# Recognition of a Rieske Domain by an Antibody Fv

The target's only tryptophan lies in a loop, followed by a lysine and a histidine. That loop belongs to a Rieske domain-containing protein from Actinomycetota, against which an antibody Fv was varied. All structures and binding outcomes described here came from a model, and none was measured.

Target: MQLIPLKDVHEGKAKRVEIEGLRIAVTYINGSVYAFSDMCTHANYALSEGPIHAEDLTIECWKHGAQFCLKTGQAISLPATRPMNTYQVEVIDGDVYVHLPQEGSP

Starting Fv: VH: EVQLVESGGGLVQPGGSLRLSCAASGYTFTDYATHWVRQAPGKGLEWVGMIMNKSGTTRFNPNFKDRFTISADTSKNTAYLQMNSLRAEDTAVYYCATSNIYIDTFDYWGQGTLVTVSS VL: DIQMTQSPSSLSASVGDRVTITCKSSQSLYNSGDDKNYLAWYQQKPGKAPKLLIYWADTLESGVPSRFSGSGSGTDFTLTISSLQPEDFATYYCQQNKYPTETFGQGTKVEIK

A model of the two together, with the target as the first chain:
């Protein structure tokens, strides 16, 4: 499913895209594209509004500072203890495509 | 015992710079954010900005973001407020305050340090 | 920016009186993600730093006397002192921290008759 043109994803920043009732954040770091749920699992604040730590491949919630691994979704730091959802993506002809895991997926 | 101690206040001329320090003890510094709040004489409280002590991520009141910066040194348990291009209206008592990563309200405050911007 | 408006600006009351202070925000402070209202109340005595009384609109900070209580949701909040004591002479501030720029109300000065 087409998500966003790659040219619209600024390196080191997350871009929010709404698709099929989901809020998905997309980022581009060192030639790799990552897609993940835009909701911090601690308090549902938007992860796309927080900073990306490119050397650690993590994103930080701006409100409470919880960090998540961009590759695995694993909660790296408190207060979050649950992983964020991640999505498989591929780039085809300069566009980012996302694989949604199931029908009516949350 | 939780303690926050501000220092570095004083008299400075308009256009000058000053760095305030907030030395913290009695808690795990990296589990907290440090905020700066100021109060002009006879006036209310104004939030200046904050830093997530662990990551170094900052947020600022837009009125200050081009003139003020905030940093933290986790090896010293100390946060800093660097103030540049100071103006007379920046005259205030500057407090540092903590918020832990779960509650994020200002549960501990320093005593404040006075900054006077005057010729 | 979120505007925080307190009422009244000042009041005078006797020891033992019930005192009520209101705080109104220009936008909702309720977060459905954790079911909290991001509103705090502080007490400040002359020459002293503020002291946290109430967080999450209605949760009493440890060590704060039970005569203090907070209520409200969304945009309308209230701090109540059920039986005013001489040590409650102070200025009280509400504060929102739901939005990236945190803001305080203008303060309410409580004077003891």
């Amino acid at each position: 499913m087409q998500l966003i043109p790659l040219k619209d994803v600024h390196e080191g920043k997350a871009k929010r895209v709404e698709i099929e009732g989901l809020r998905i954040a997309v980022t581009y770091i060192n030639g790799s594209v990552y897609a993940f749920s835009d909701m911090c699992t601690h308090a549902n604040y938007a992860l796309s509004e927080g900073p990306i730590h490119a050397e650690d491949l993590t994103i930080e919630c701006w409100k409470h500072g919880a960090q998540f691994c961009l590759k695995t979704g694993q909660a790296i730091s408190l207060p979050a203890t649950r992983p964020m959802n991640t999505y498989q993506v591929e780039v085809i002809d300069g566009d980012v495509y996302v694989h949604l895991p199931q029908e009516g997926s949350p | 015992e939780v303690q926050l101690v501000e220092s570095g206040g004083g008299l400075v001329q308009p256009g000058g710079s000053l760095r305030l320090s907030c030395a913290a003890s009695g808690y795990t510094f990296t589990d907290y954010a440090t905020h700066w709040v100021r109060q002009a004489p006879g006036k209310g409280l104004e939030w200046v900005g904050m830093i997530m002590n662990k990551s170094g991520t900052t947020r600022f009141n837009p009125n200050f973001k081009d003139r003020f910066t905030i940093s933290a040194d986790t090896s010293k348990n100390t946060a800093y407020l660097q103030m540049n291009s100071l103006r007379a209206e920046d005259t205030a008592v500057y407090y540092c305050a903590t918020s832990n990563i779960y509650i994020d309200t200002f549960d501990y405050w320093g005593q404040g340090t006075l900054v006077t911007v005057s010729s | 920016d979120i505007q925080m408006t307190q009422s009244p600006s000042s009041l005078s009351a006797s020891v033992g009186d019930r005192v009520t202070i209101t705080c109104k925000s220009s936008q909702s402070l309720y977060n459905s993600g954790d079911d909290k209202n991001y509103l705090a109340w502080y007490q400040q005595k002359p020459g002293k730093a503020p002291k946290l009384l109430i967080y999450w609109a209605d949760t009493l900070e440890s060590g704060v006397p039970s005569r203090f209580s907070g209520s409200g949701s969304g945009t309308d909040f209230t701090l109540t002192i059920s039986s005013l004591q001489p040590e409650d002479f102070a200025t009280y501030y509400c504060q929102q921290n739901k939005y990236p720029t945190e803001t305080f109300g203008q303060g309410t000065k409580v004077e003891i008759k």

Antibody residues are marked HC (heavy chain) or LC (light chain), and unmarked residues belong to the target. Numbering is sequential along each chain. Each trial mutated the baseline, the best design up to that point.

## Trial 1

The variant had leucine in place of HC Lys54, asparagine in place of HC Asp104 and asparagine in place of LC Gly33. HC Asp104 had formed a salt bridge with Lys63 and a hydrogen bond with His64; the others made little contact.

With these mutations, predicted binding came out far weaker than for the baseline. No reliable pose emerged, so the lost salt bridge was only one possible cause.

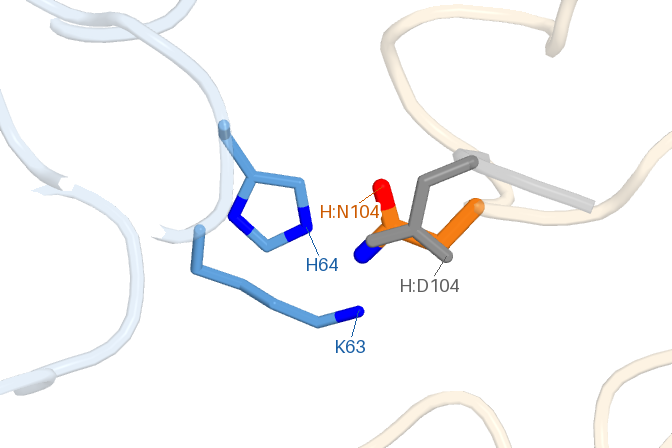
Asparagine in place of HC Asp104, overlaid on the earlier pose near Lys63 and His64, with the old side chain gray, the new one orange and target residues blue. Here and below, any dashes link polar atoms that lie close in one sampled model; the description keeps to bonds found in a majority of the models.

## Trial 2

Next came aspartate in place of HC Ser55, isoleucine in place of LC Asn97 and glutamate in place of LC Tyr99. These had respectively hydrogen-bonded to Glu60, bonded through the backbone to Lys63 and grazed Trp62.

Predicted binding went down sharply, and the complex could not be placed confidently. A carboxylate beside Glu60 may have been repelled.

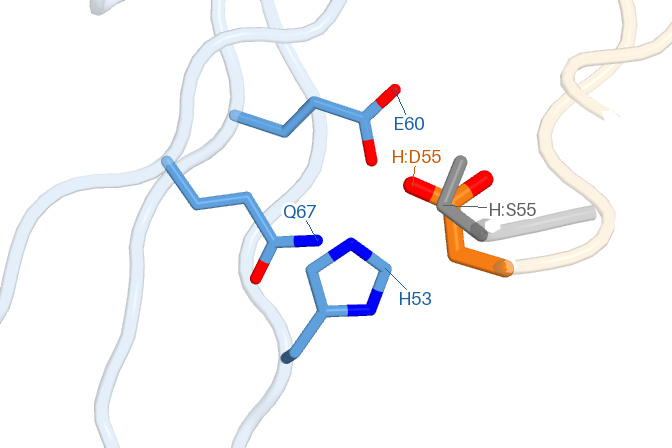
Aspartate in place of HC Ser55, overlaid on the earlier pose near His53, Glu60 and Gln67.

## Trial 3

This trial combined valine in place of HC Thr57, alanine in place of HC Tyr102, serine in place of LC Gly33 and aspartate in place of LC Tyr38. The threonine had touched Pro51 and hydrogen-bonded to Glu60. HC Tyr102 lay against Pro79, and LC Tyr38 against Lys63 and His64.

The model suggested that the set greatly hindered recognition, leaving the pose uncertain. Removing two aromatic rings and the hydroxyl facing Glu60 plausibly cost too much.

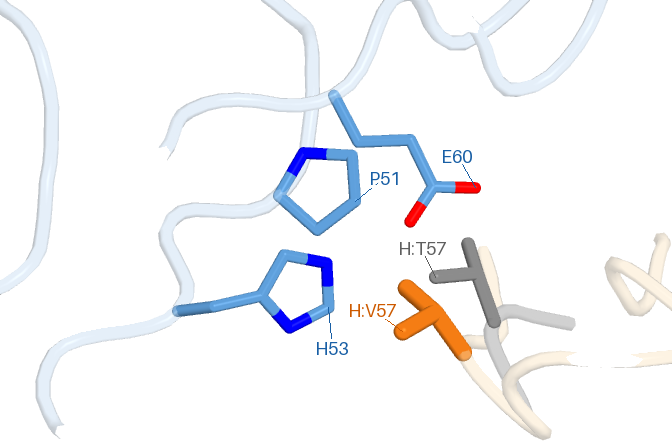
Valine in place of HC Thr57, with Pro51, His53 and Glu60.

## Trial 4

The LC received aspartate in place of Gly33, arginine in place of Lys36, serine in place of Tyr38 and aspartate in place of Asn97. Only the last two had steady contacts, both involving Lys63.

Predicted binding strength seemed lower than for the baseline. Without a dependable pose, the cause remained unresolved.

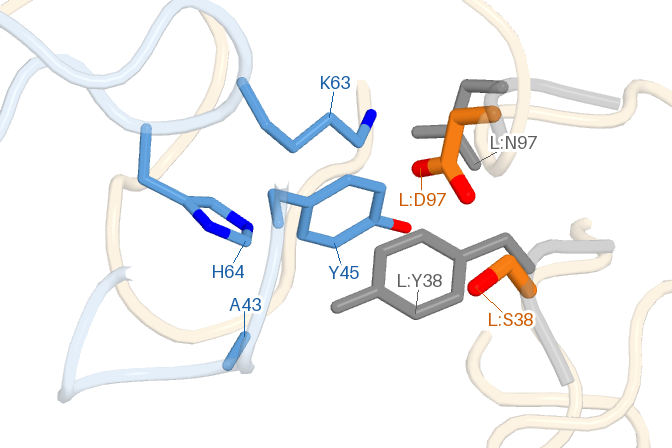
Serine in place of LC Tyr38 and aspartate in place of LC Asn97, overlaid on the earlier pose near Ala43, Tyr45, Lys63 and His64.

## Trial 5

The mutations were serine in place of HC Thr57, threonine in place of HC Asp104 and lysine in place of LC Pro100. The old residues had met Pro51 and Glu60, Lys63 and His64, and Trp62, respectively.

When these were introduced, predicted binding improved, and the variant became the baseline. HC Ser57 kept the Glu60 bond, and HC Thr104 hydrogen-bonded to Lys63, so the original salt bridge was dispensable in this combination. LC Lys100 still touched Trp62 but also reached the backbone of helical Glu49, a possible source of the gain.

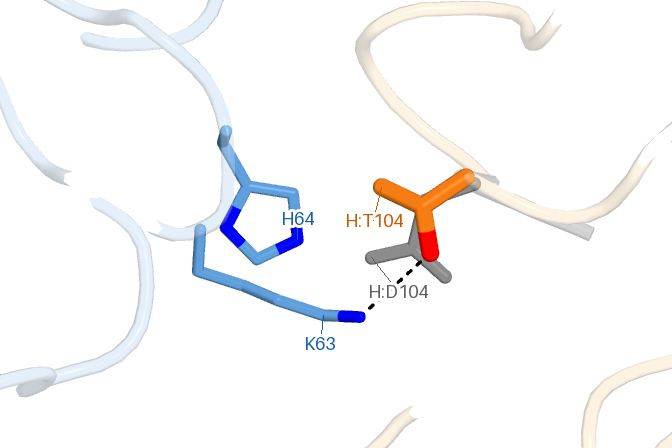
Threonine in place of HC Asp104, with Lys63 and His64.

## Trial 6

The LC received tyrosine in place of Asn31, glutamate in place of Asp34, histidine in place of Tyr38 and serine in place of Tyr99. The first two had contacted Ala43, and LC Asn31 also Tyr45. LC Tyr38 had met Lys63 and His64, while LC Tyr99 grazed Trp62.

Predicted binding came out stronger, and all four were carried forward. LC Tyr31 hydrogen-bonded to the Asn44 and Tyr45 backbone, LC Glu34 to Tyr45 and His64, and LC His38 to Tyr45 and Lys63. Bonds also appeared from the LC Gly33 backbone to Asn44 and from HC Ser57 to His53. Longer side chains at LC 31 and 34 probably helped this polar network span two target loops.

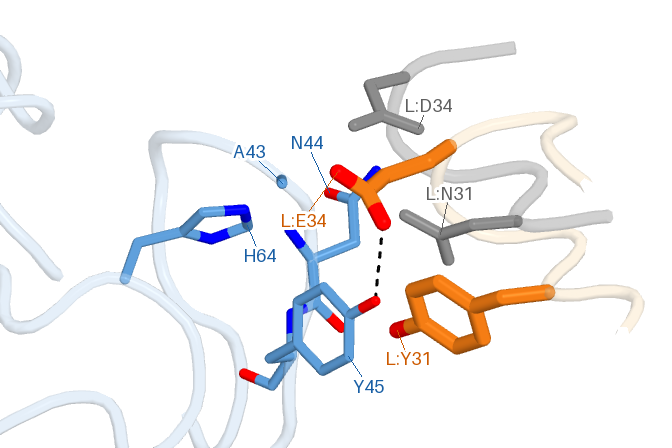
Tyrosine in place of LC Asn31 and glutamate in place of LC Asp34, with Ala43, Asn44, Tyr45 and His64.

## Trial 7

Tyrosine in place of HC Ser55 accompanied glycine in place of HC Arg59. The serine had bonded to Glu60, and the arginine had rested against Trp62.

Modelled binding dropped steeply, with no trustworthy pose. The pair probably sacrificed both contacts, since glycine has no side chain to cover an indole ring.

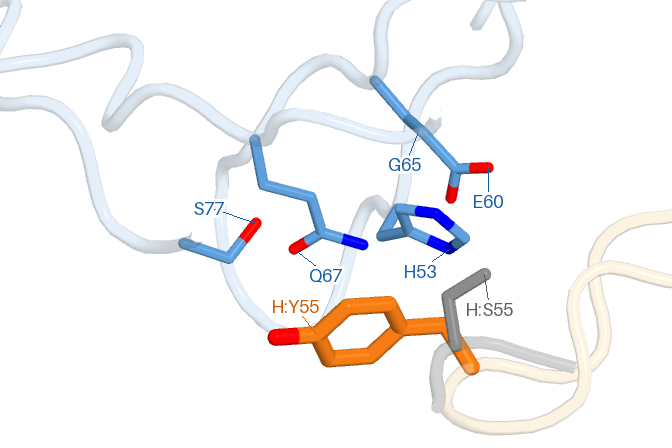
Tyrosine in place of HC Ser55, with His53, Glu60, Gly65, Gln67 and Ser77.

## Trial 8

This variant had glutamine in place of HC Lys54, which grazed Ser77, and glutamine in place of HC Thr104, which hydrogen-bonded to Lys63.

The model suggested that the pair hindered recognition. HC Gln54 made no steady contact, and HC Gln104 touched Lys63 and His64 without bonding to them, perhaps being too long. The bond from LC Gly33 to Asn44 also vanished.

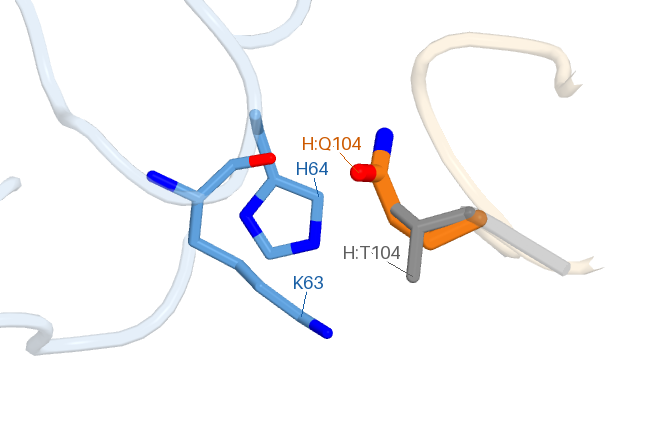
Glutamine in place of HC Thr104, with Lys63 and His64.

## Trial 9

Tyrosine in place of HC Ser55 returned, with asparagine in place of HC Thr104, asparagine in place of LC Tyr31 and methionine in place of LC His38. The old residues had hydrogen-bonded to Glu60, Lys63, Asn44 and Tyr45.

Computed binding seemed weaker than for the baseline. HC Tyr55 lay against Gln67 without bonding to Glu60, LC Asn31 returned to Ala43, and LC Met38 made only glancing contact. HC Asn104 bonded to the Lys63 backbone and His64, apparently without offsetting those losses.

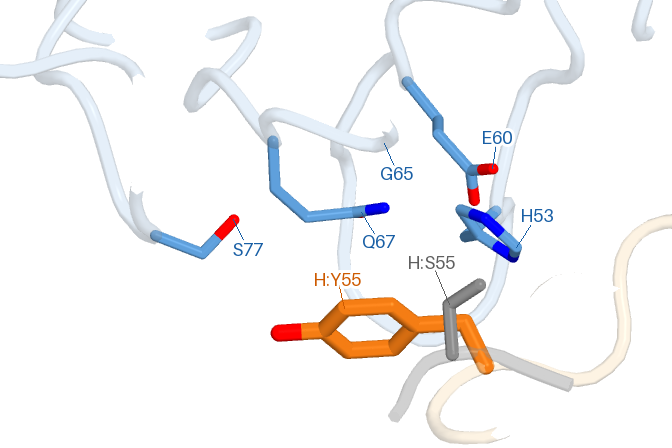
Tyrosine in place of HC Ser55, with His53, Glu60, Gly65, Gln67 and Ser77.

## Trial 10

The set comprised phenylalanine in place of HC Ile101, lysine in place of HC Thr104 and arginine in place of LC Tyr31. These positions had met Leu78 and Pro79, Lys63, and Asn44 and Tyr45, respectively.

On their introduction, predicted binding was greatly weakened and the pose became unreliable. Charge repulsion from Lys63 or crowding by the phenylalanine could have contributed.

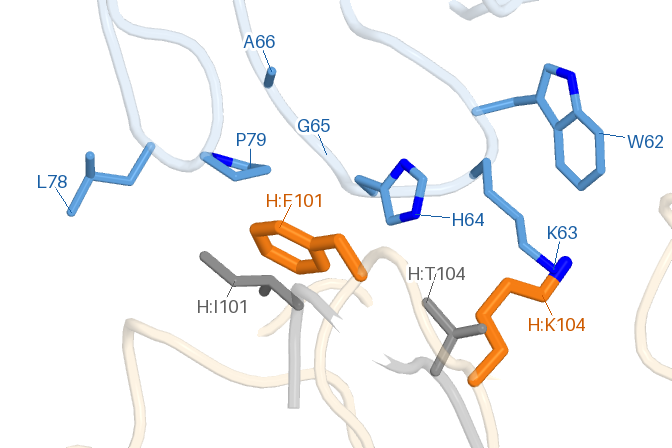
Phenylalanine in place of HC Ile101 and lysine in place of HC Thr104, overlaid on the earlier pose near Trp62 through Ala66, Leu78 and Pro79.

## Trial 11

Methionine in place of LC Glu34 was paired with tryptophan in place of LC His38. Both old residues had hydrogen-bonded to Tyr45, the glutamate also to His64 and the histidine to Lys63.

Predicted binding came out far weaker. LC Trp38 kept a Tyr45 bond but merely rested against Lys63, and LC Met34 had no steady contact. Losing the carboxylate that linked Tyr45 and His64 was a likely cause.

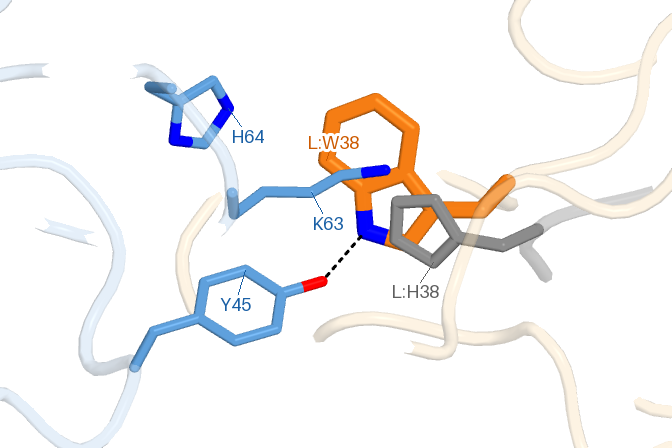
Tryptophan in place of LC His38, with Tyr45, Lys63 and His64.

## Trial 12

The variant had glycine in place of HC Ser55, a partner of Glu60, and glycine in place of LC Ser99, which brushed Trp62.

Predicted binding went down. LC 99 remained marginal, while HC 55 lost its Glu60 bond and HC Ser57 its His53 bond. The missing HC hydroxyl seemed the likelier explanation, though added flexibility could also have mattered.

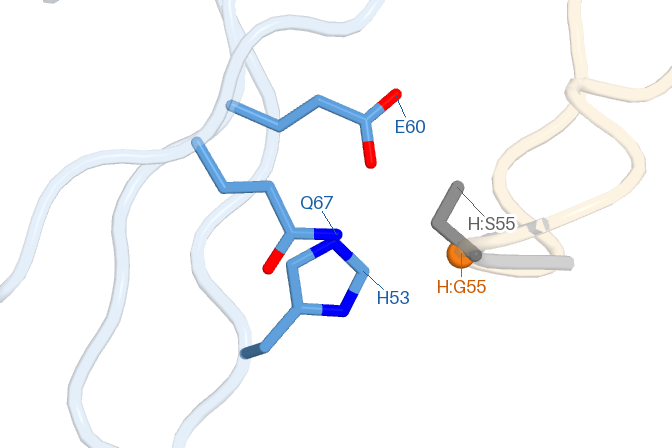
Glycine in place of HC Ser55, with His53, Glu60 and Gln67.

## Trial 13

Arginine in place of HC Lys54 joined aspartate in place of LC Asn97. The lysine had grazed Ser77, and the asparagine's backbone had bonded to Lys63.

The model suggested that the pair enhanced recognition, making this the baseline. HC Arg54 remained peripheral, whereas LC Asp97 kept the backbone bond and added a salt bridge to Lys63. HC Arg59 also gained a bond to the Trp62 backbone. Charge pairing probably helped, although the same aspartate had not rescued the different combination in trial 4.

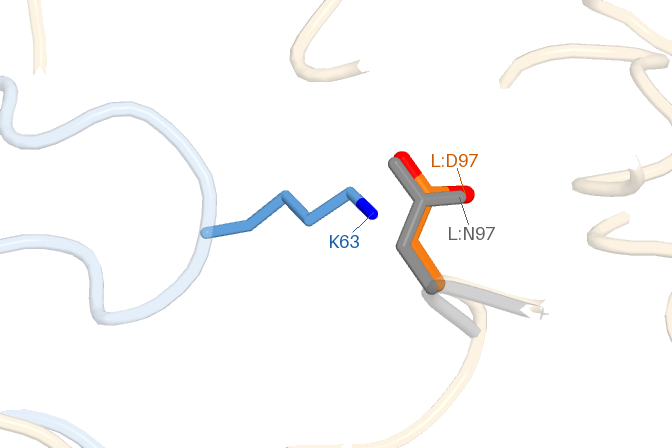
Aspartate in place of LC Asn97, with Lys63.

## Trial 14

The mutations were threonine in place of HC Met52, methionine in place of LC Tyr31 and histidine in place of LC Lys100. The old residues had lain against His64 and Gly65, Asn44 and Tyr45, and Glu49 and Trp62, respectively.

Predicted binding strength seemed much lower. HC Thr52 scarcely reached the target, and LC Met31 kept the packing but not the hydrogen bonds. LC His100 still met Glu49 and Trp62, suggesting that the other two mattered more.

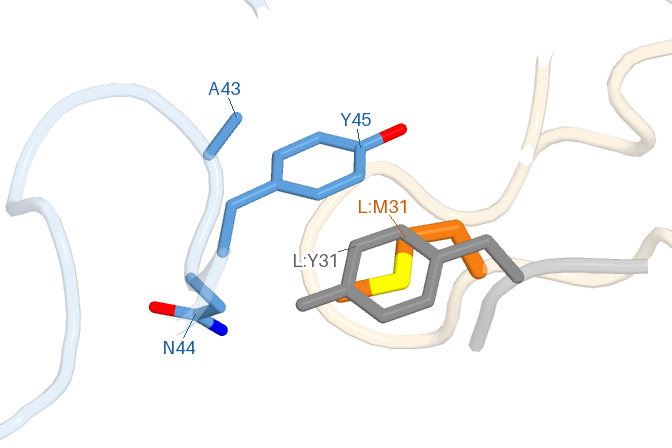
Methionine in place of LC Tyr31, with Ala43, Asn44 and Tyr45.

## Trial 15

Valine in place of HC Ser55 came with serine in place of LC Tyr31, altering the partners of Glu60 and of the Asn44 and Tyr45 backbone.

With both introduced, modelled binding was severely weakened. HC Val55 touched His53 but could not bond to Glu60. LC Ser31 bonded to Tyr45 but lost the packing. Three neighboring hydrogen bonds also disappeared, suggesting that both patches had loosened.

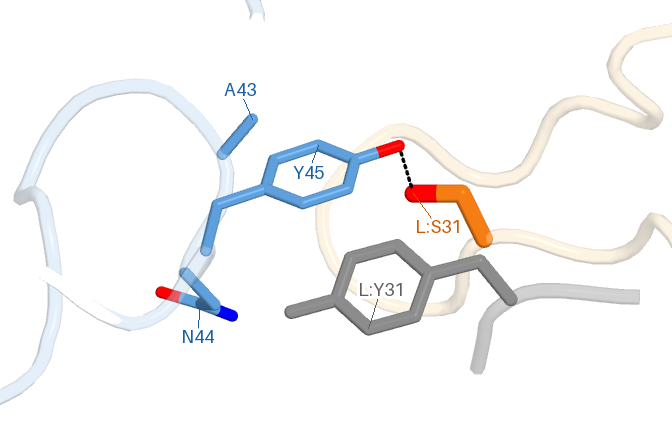
Serine in place of LC Tyr31, with Ala43, Asn44 and Tyr45.

## Trial 16

This trial used glutamine in place of HC Met52, which lay against His64 and Gly65, and tyrosine in place of LC Gly33, whose backbone bonded to Asn44.

Predicted binding came out about equal, and the baseline stood. HC Gln52 kept only the Gly65 contact, while LC Tyr33 lay against Ala43 and Asn44. That new packing may have balanced lost bonds to Asn44, Tyr45 and His64.

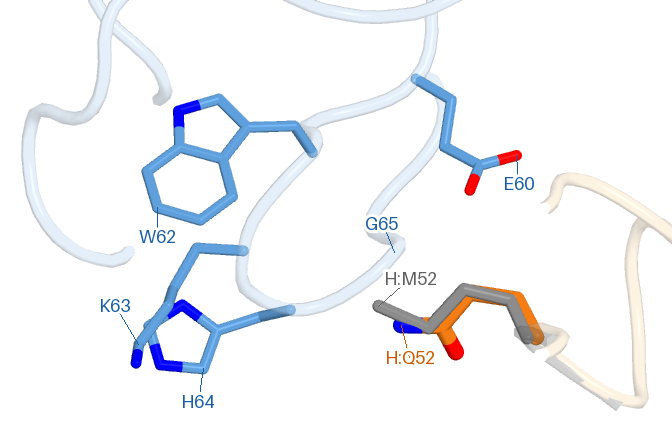
Glutamine in place of HC Met52, with Glu60, Trp62, Lys63, His64 and Gly65.

## What the target wants

The best design combined the mutations of trials 5, 6 and 13. It had a confidently modelled interface and was predicted to bind far better than the starting Fv.

Final Fv: VH: EVQLVESGGGLVQPGGSLRLSCAASGYTFTDYATHWVRQAPGKGLEWVGMIMNRSGSTRFNPNFKDRFTISADTSKNTAYLQMNSLRAEDTAVYYCATSNIYITTFDYWGQGTLVTVSS VL: DIQMTQSPSSLSASVGDRVTITCKSSQSLYYSGEDKNHLAWYQQKPGKAPKLLIYWADTLESGVPSRFSGSGSGTDFTLTISSLQPEDFATYYCQQDKSKTETFGQGTKVEIK

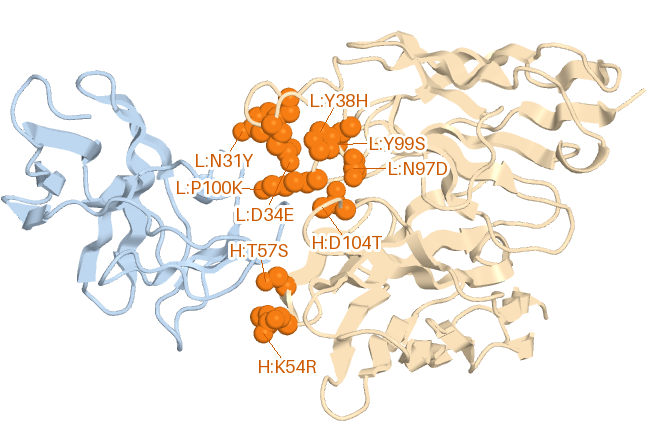
The final complex, with the target pale blue, the binder pale orange and side chains differing from the start as orange spheres.

Because mutations always came in groups, individual preferences remained inferences. Around Tyr45, the predictions favored tyrosine at LC 31 for packing and backbone bonding, with polar partners in LC Glu34 and LC His38. Beside Lys63 they favored aspartate at LC 97 and a compact threonine at HC 104. Glu60 suited small hydroxyl side chains at HC 55 and 57.

Long side chains, HC Arg59 and LC Lys100, flanked Trp62, with the lysine reaching Glu49. Nonpolar contact came from HC Met52 against His64 and Gly65, HC Ile101 against Leu78 and Pro79, and HC Tyr102 against Pro79.

The predictions disfavored combinations that put like charges beside Glu60 or Lys63, replaced HC Ser55 or LC Tyr31, or exchanged the polar side chains at LC 34 and 38 for methionine.